# A helical minibinder on an ABC transporter permease

The starting design was a 79-residue minibinder with four helices. Its target was an ABC transporter permease from Alphaproteobacteria, possibly just one domain of it.

Target sequence: MAYPIEPDPALAAEFKKTPLGHHSPALQRLLRIFRTLPVAGKHALLRVDHQRRWVLVQFNGRKGEPLTIHRDHVFTDWNEAEWAVFKLRWKAYFGSDVPEALR

Starting binder: QREKERKRESEELLAEALEMAEKSTDAAADRVADTAEHYYFLSTDKEARELIKRLIEIAKKRGNKRLLEELEKLFKMIQ

Predicted starting complex, target first:
Amino acid sequence: MAYPIEPDPALAAEFKKTPLGHHSPALQRLLRIFRTLPVAGKHALLRVDHQRRWVLVQFNGRKGEPLTIHRDHVFTDWNEAEWAVFKLRWKAYFGSDVPEALR
Amino acid sequence: QREKERKRESEELLAEALEMAEKSTDAAADRVADTAEHYYFLSTDKEARELIKRLIEIAKKRGNKRLLEELEKLFKMIQ
Repeated sequence: MAYPIEPDPALAAEFKKTPLGHHSPALQRLLRIFRTLPVAGKHALLRVDHQRRWVLVQFNGRKGEPLTIHRDHVFTDWNEAEWAVFKLRWKAYFGSDVPEALR
Repeated sequence: QREKERKRESEELLAEALEMAEKSTDAAADRVADTAEHYYFLSTDKEARELIKRLIEIAKKRGNKRLLEELEKLFKMIQ
């Protein structure tokens, strides 16, 4: 049985501030959990145009199957893209959205 | 059509993972591990294990302990 962690809004705020920067040990633990979420429907990013654009995708839950690509969710800012995926994974794991002030 | 898109997607992930691993930053460690996991779902087990082995060697060469830790966990997970 996995040790549960609380939906600490300070961790969401930390990630939003520096998605690609240094992360506290508590945030690192949360990100490891998010990385290991169930594959079926897991949100992620696919880099296109050689690091200029990222598109939101979801895994279909079967190895070797193409991604579901959300072509209307395109980012040109890497920090923004990472934040978008973090919010979706947060909701998938905790069952609630990140605090409204952070959205 | 599907197979061509899957192959293109996996090739982009492979390139991204290798490129980021050479940066040798702590922040890159989570991104590399996440990218390698994505590659695993778009590739064969053999291809994924080969990428992860390459990434582990890069992490060792660069002295990136955080990246090495995450890659070793990922390698065990996909066994």

Binder helix 1 lay along the target's Leu46, Arg47 and Leu67. Helix 2 ran from the target's Leu20 past Arg35 to Val39, Phe59 and the loop holding Lys63, while helix 4 reached target Gln28 and Arg32. Nothing here was measured: the structures and every effect on binding are computational predictions.

Each mutant was made from the reference, the best design up to that point, and compared with it.

## Helix 2 and its neighbors

The first mutant combined A15Y and L42M. Binder Ala15 only grazed the target's Arg47, and Leu42 rested on its Leu67. The mutant ranked about level, so the starting design remained the reference. Tyr15 stayed marginal, while Met42 touched target Pro66 as well as Leu67, apparently a fair exchange of one flexible hydrophobic side chain for another.

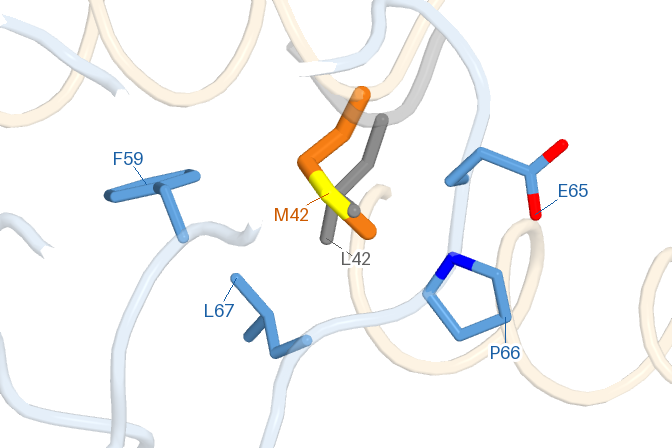
L42M beside target Phe59, Glu65, Pro66 and Leu67, with the old side chain in gray, the new one in orange and the target's residues in blue. Only one of the repeated predictions is pictured each time, with dashes for its possible hydrogen bonds; the discussion ignores those that don't recur across predictions.

Next came F41K with R66I. Binder Phe41 lay against the target's Val39, Phe59 and Lys63 and shared a backbone hydrogen bond with Gly64; binder Arg66 leaned on target Gln28. The pair ranked worse and could not be placed reliably on the target. Putting a charge on a hydrophobic patch is a plausible cause, though R66I may have contributed.

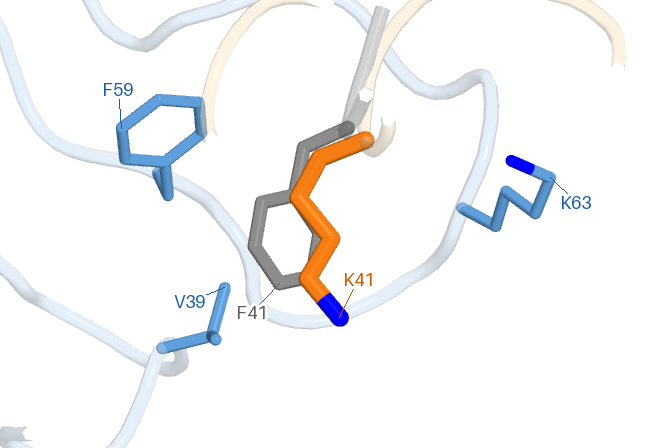
F41K with target Val39, Phe59 and Lys63.

E19A and E37K replaced two acids. Binder Glu19 formed a salt bridge with target Arg47 and a hydrogen bond to Gln51, and Glu37 paired with target Lys42. The ranking hardly moved. Ala19 lost steady contact, while Lys37 lay on target Phe59 despite the like charge of Lys42 nearby. Neither salt bridge seemed essential.

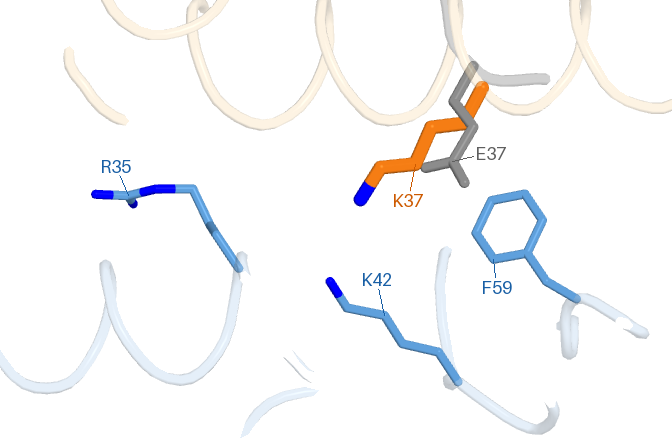
E37K near target Arg35, Lys42 and Phe59, with the old binder laid onto the new pose.

Another mutant joined E16D to D34N. Binder Glu16 rested against target Arg47, and Asp34 lay on target Arg35 while pairing with Arg89. It ranked much like the reference. Asn34 gave up the salt bridge but stayed on Arg35, and Asp16 took over a bridge to Arg47 that binder Glu12 lost. Charge at position 34 appeared dispensable here.

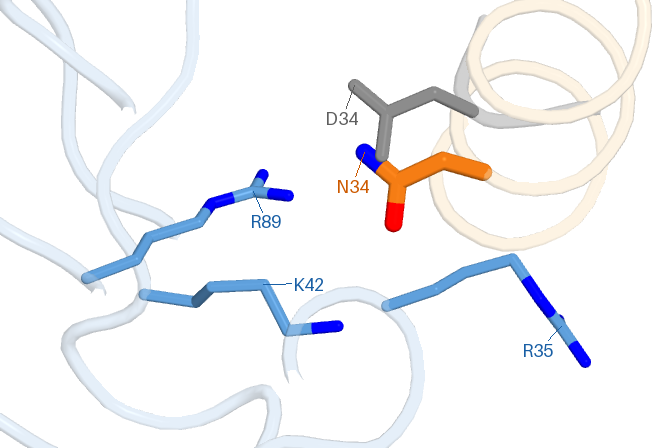
D34N among target Arg35, Lys42 and Arg89.

E16D was then tested alone, shortening the same acid beside target Arg47. Again the ranking was essentially unchanged. Asp16 kept the contact, this time without a salt bridge, and Glu12 again lost its own, suggesting that the exact pairing around Arg47 mattered little.

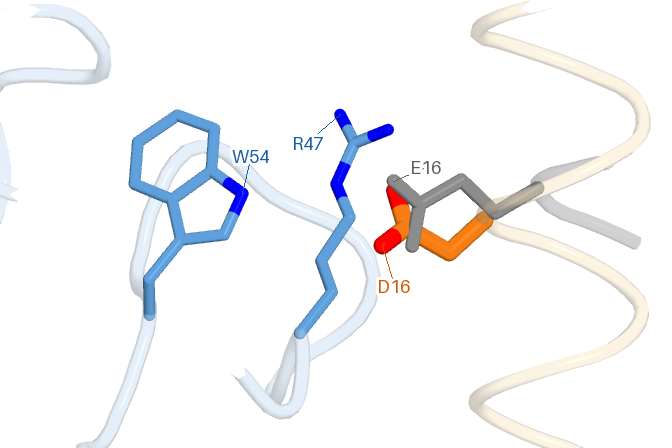
E16D next to target Arg47 and Trp54.

R31Y and Y40S altered both ends of helix 2. Binder Arg31 formed a salt bridge with target Glu82, while Tyr40 lay against target Lys63 and made a backbone hydrogen bond to it. This mutant ranked lower, with no dependable binding position. Losing either the charge pair or the aromatic cover over the lysine could account for that.

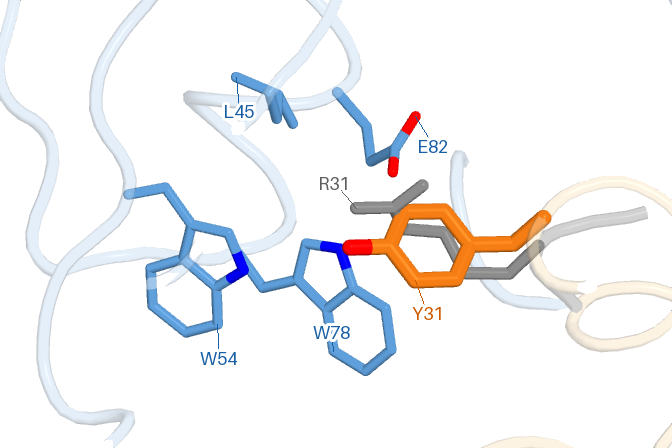
R31Y with target Leu45, Trp54, Trp78 and Glu82.

## Around the target's arginines

D34P came with E70Y. Binder Asp34 sat between the target's Arg35 and Arg89, and Glu70 bridged to its Arg32 and Arg35. The combination was predicted to destabilize the complex severely, and its pose was uncertain. Proline probably disrupted helix 2, while tyrosine removed an acid from a very positive surface; the two effects could not be separated.

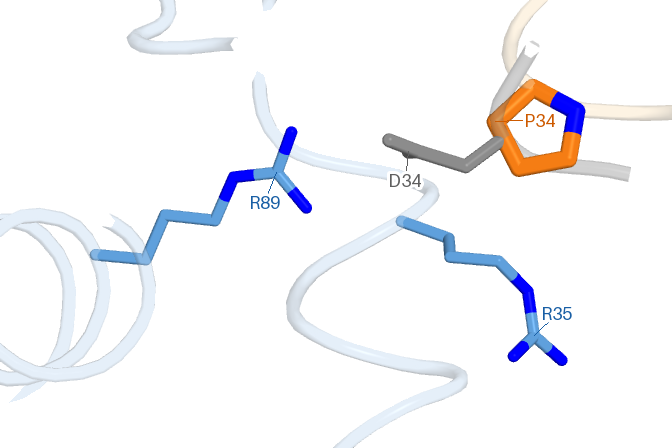
D34P beside target Arg35 and Arg89.

D34Y replaced the same aspartate, alongside T44N at a binder loop residue that just brushed target Lys63. The mutant ranked far lower and found no clear placement. Since asparagine had been tolerated at 34, the ring's bulk is a likelier cause than the lost charge, although T44N might have disturbed the loop.

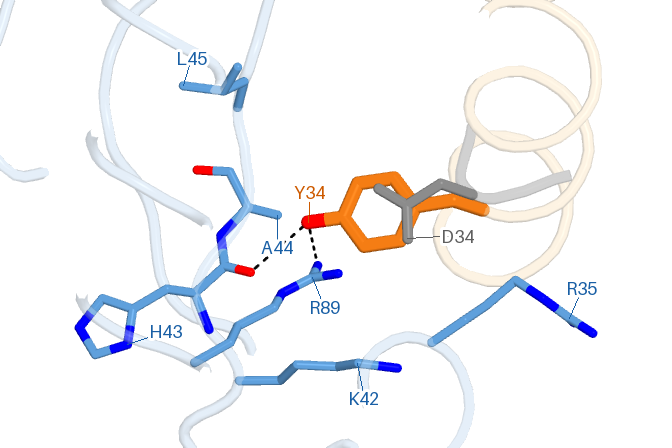
D34Y with target Arg35, Lys42, His43, Ala44, Leu45 and Arg89.

H38W enlarged a binder histidine that touched the target's Ala44 and Phe59. It ranked no better or worse. Tryptophan met the same residues, so there seemed to be room for a larger ring but no reward for it.

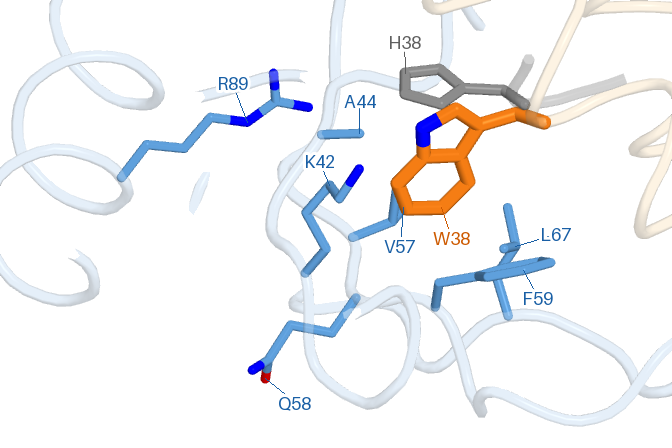
H38W amid target Lys42, Ala44, Val57, Gln58, Phe59, Leu67 and Arg89.

E16R and A33K changed the binder residues resting on target Arg47 and Arg35, respectively. Together they ranked much worse, leaving the binder's position unresolved. Each put a positive charge beside an arginine, so repulsion is a reasonable explanation, perhaps with crowding where the alanine had been.

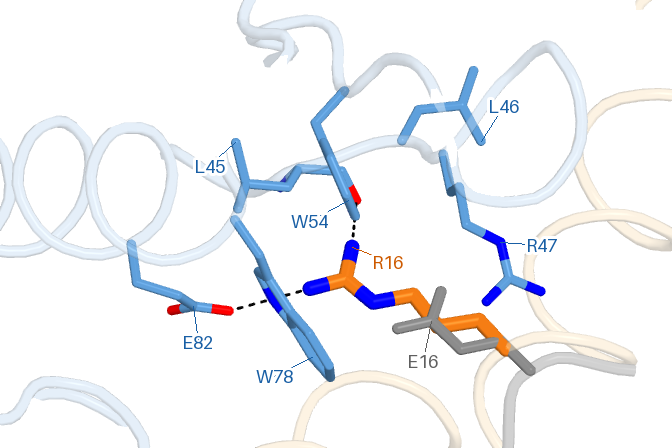
E16R near target Leu45, Leu46, Arg47, Trp54, Trp78 and Glu82.

D30S and D45Q neutralized binder acids paired with target Arg35 and Lys63, respectively. The result ranked on a par with the reference, still the starting design. Ser30 only skimmed target Leu31 and Arg35, and Gln45 hardly reached Lys63. These salt bridges seemed to add little, as is common where water competes for the charges.

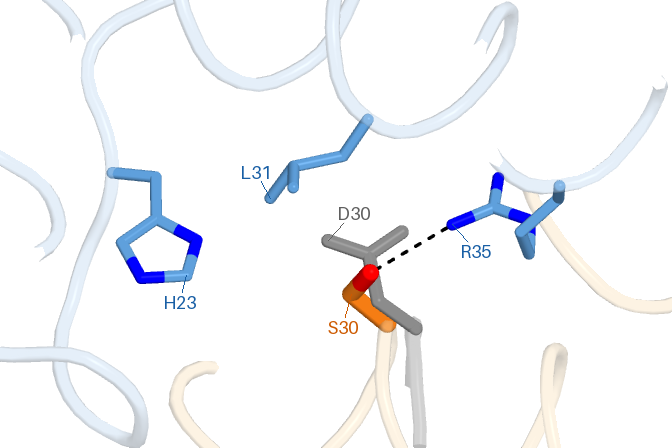
D30S with target His23, Leu31 and Arg35.

## The patch around Val39

K4A was paired with F41I. Binder Lys4 had no steady target contact, whereas Phe41 covered target Val39, Phe59 and Lys63. The mutant ranked higher and became the reference. Ile41 released Lys63 but kept Val39, Phe59 and the backbone bond to Gly64, and Ala4 stayed clear of the target. A compact hydrophobic side chain may fit this patch better, consistent with the poor showing of lysine, though Ala4 could have helped by favoring the helix.

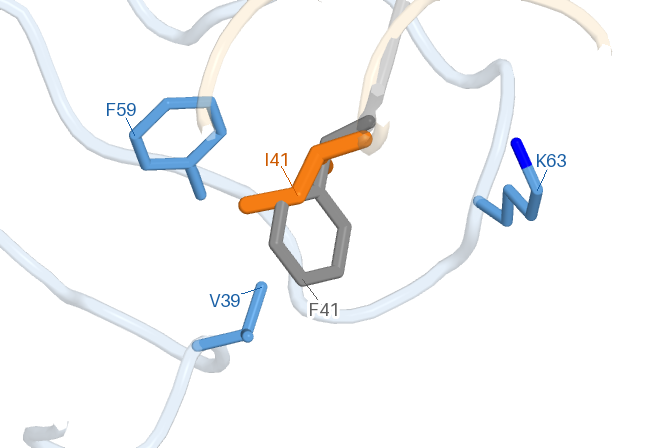
F41I against target Val39, Phe59 and Lys63.

E37Y followed on its own. In the new reference, binder Glu37 made only glancing contact with target Arg35. The substitution was predicted to stabilize the complex and was carried forward. Tyr37 settled against Arg35, while binder Glu70 gained contact with target Arg32 and binder Arg66 hydrogen-bonded to the backbone of target His23. An aromatic face suits arginine's flat, charged end, and probably offered a contact that neither glutamate nor lysine had supplied.

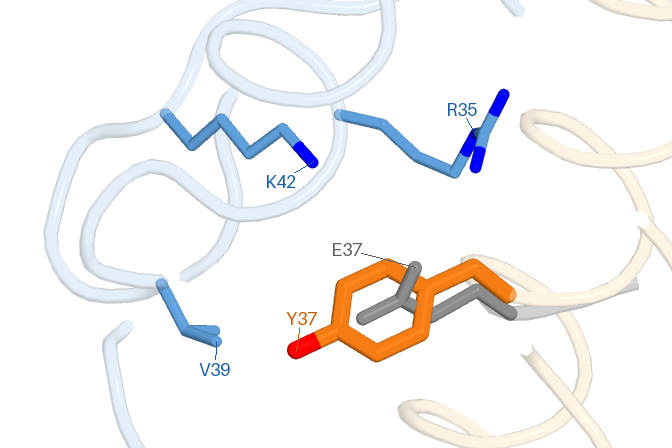
E37Y beside target Arg35, Val39 and Lys42.

## The Pro66 loop and the wider interface

E9R changed a binder glutamate that lay on the target's Pro66 and Leu67 and hydrogen-bonded to the Leu67 backbone. It ranked far below the reference. Arg9 touched target Leu46 instead, lost the hydrogen bond and came near the like charge of target Arg71. Binder Arg6 and Glu12 also lost contacts, suggesting that helix 1 had been partly unseated.

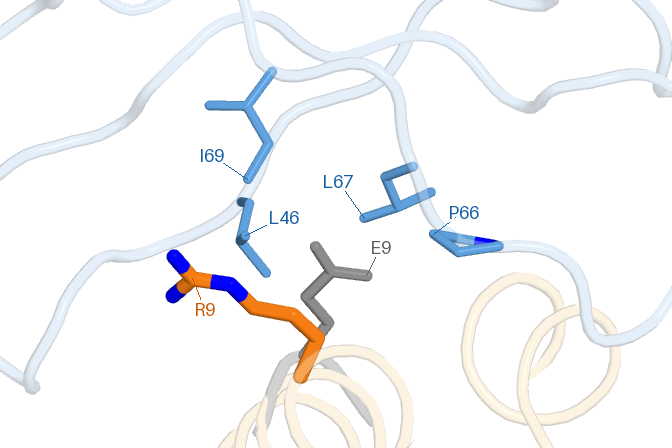
E9R with target Leu46, Pro66, Leu67 and Ile69.

A33Q and D45I replaced the binder alanine against target Arg35 and the aspartate paired with target Lys63. The ranking fell sharply, and no trustworthy pose emerged. Glutamine had been tolerated at 45, and both mutants enlarging Ala33 fared badly, which hints at crowding there. Isoleucine at 45 could still have been harmful.

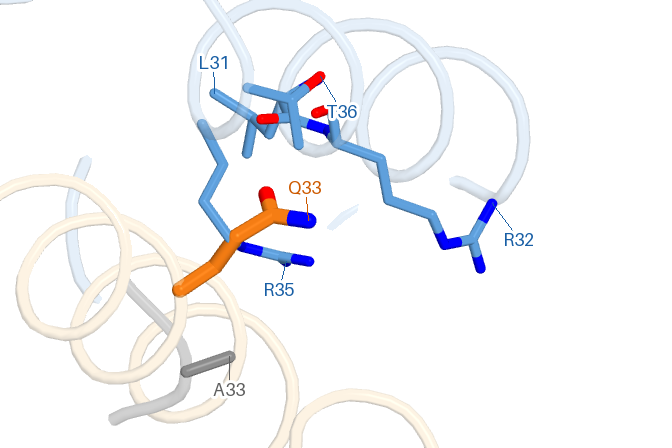
A33Q near target Leu31, Arg32, Arg35 and Thr36, with the mutant laid onto the earlier design's pose.

R6F accompanied E70R. Binder Arg6 lay over target Gly64 and Pro66, and Glu70 paired with target Arg32 and Arg35. Strong destabilization of the complex was predicted, with the binding position in doubt. Reversing the charge beside those arginines was a likely culprit, though the phenylalanine's share remained unknown.

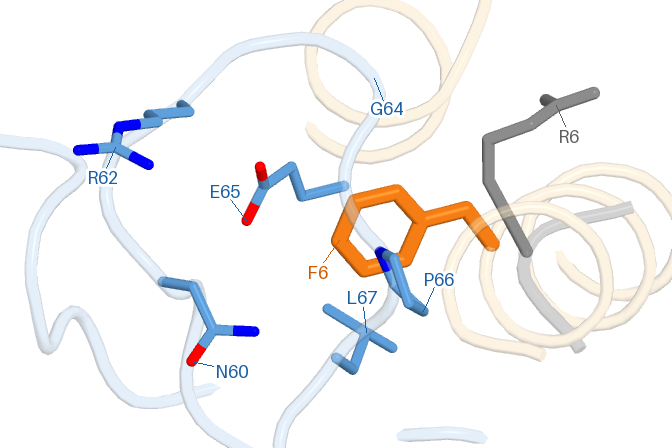
R6F by target Asn60, Arg62, Gly64, Glu65, Pro66 and Leu67, with the mutant laid onto the earlier design's pose.

R2H and L42Y came next. Binder Arg2 touched target Pro66, and Leu42 nestled against target Phe59 and Leu67. This pair ranked far worse and had no well-defined placement. Tyrosine may have been too bulky where methionine had fitted, but losing Arg2 could also explain the result.

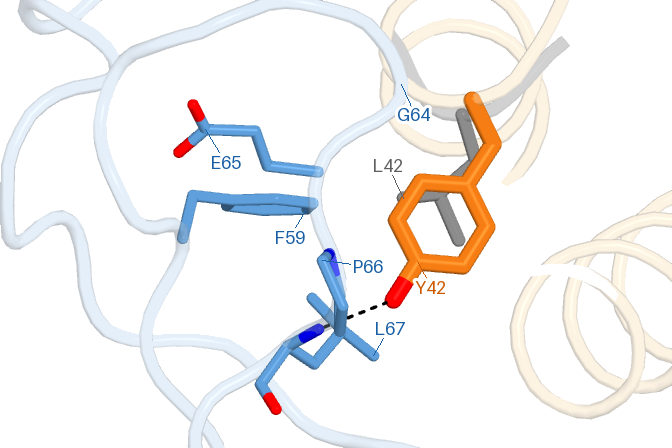
L42Y with target Phe59, Gly64, Glu65, Pro66 and Leu67.

R2L alone replaced that same arginine on target Pro66. It too ranked much lower, without a reliable pose, so L42Y was not necessarily to blame before. The modest contact hardly explains so large a drop, though leucine and histidine may both have forfeited an attraction to nearby target Glu65.

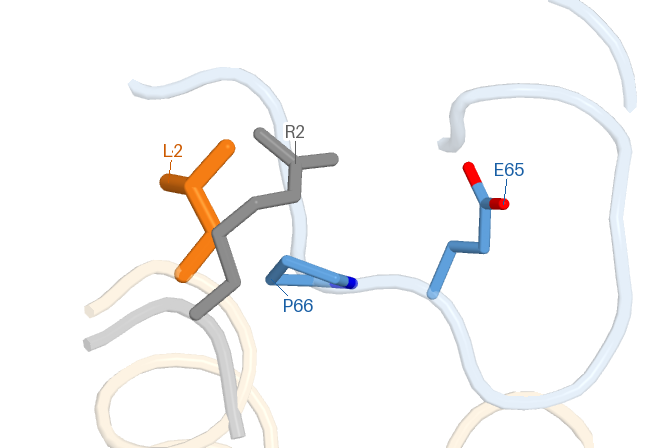
R2L beside target Glu65 and Pro66, with the mutant laid onto the earlier design's pose.

E9Q was combined with H38D. Binder Glu9 held the target's Pro66 and Leu67, including its backbone hydrogen bond, while His38 touched target Phe59 and hydrogen-bonded to Arg89. The mutant ranked better and became the reference. Gln9 preserved the old contacts and added target Leu46; Asp38 stayed on Phe59 and formed a salt bridge with target Lys42. Binder Asp30 gained hydrogen bonds to target His23 and Arg35, although Ala33 lost touch with Arg35. A neutral amide may suit the leucines, and an acid the lysine, but neither substitution was tested alone.

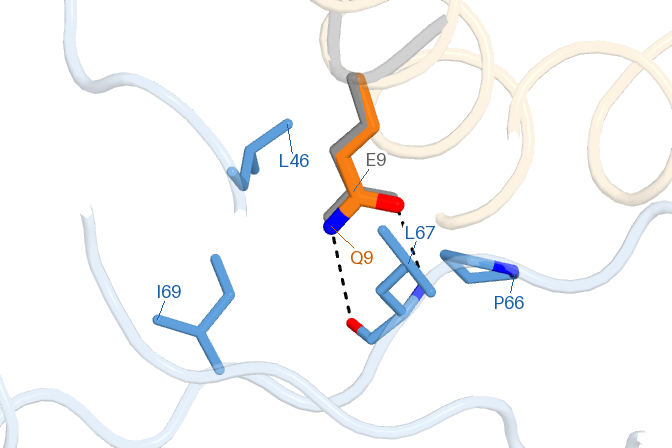
E9Q against target Leu46, Pro66, Leu67 and Ile69.

## What the target asks of a binder

That last mutant was the best overall, carrying K4A, E9Q, E37Y, H38D and F41I. It ranked far higher than the start, and its interface was predicted with confidence.

Final binder: QREAERKRQSEELLAEALEMAEKSTDAAADRVADTAYDYYILSTDKEARELIKRLIEIAKKRGNKRLLEELEKLFKMIQ

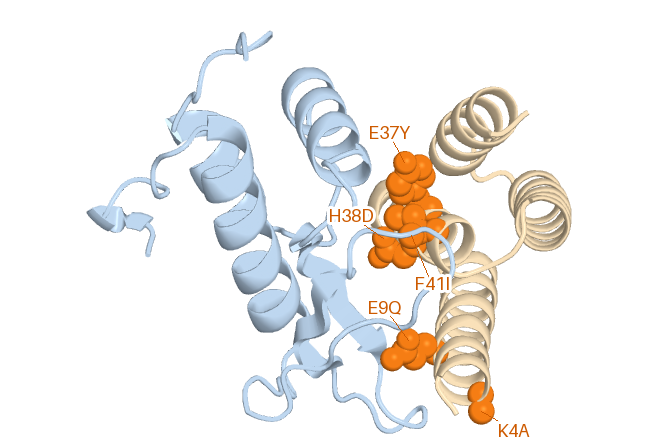
The whole final complex, with the target in pale blue, the binder in pale orange and side chains that differ from the start as orange spheres.

On helix 2, the predictions favor a compact hydrophobic residue at binder position 41 against target Val39 and Phe59, with leucine or methionine at 42 on target Leu67. They favor tyrosine at 37 against target Arg35, the one gain traced to a single substitution. Small residues look safest at 33 and 34, and aspartate at 38 suits target Lys42.

On helix 1, they favor keeping Arg2, which paired with target Glu65 in the final model, and a side chain at 9, such as glutamine, that hydrogen-bonds to the backbone of target Leu67. Binder Arg31, Tyr40 and Glu70 also look worth keeping, though each was only changed alongside another residue.

The acids at binder positions 19, 30 and 45 appeared replaceable. The predictions instead warn against proline or bulk at 34, a charge at 41, and new positive side chains at 9, 16, 33 or 70, where the target already presents arginines.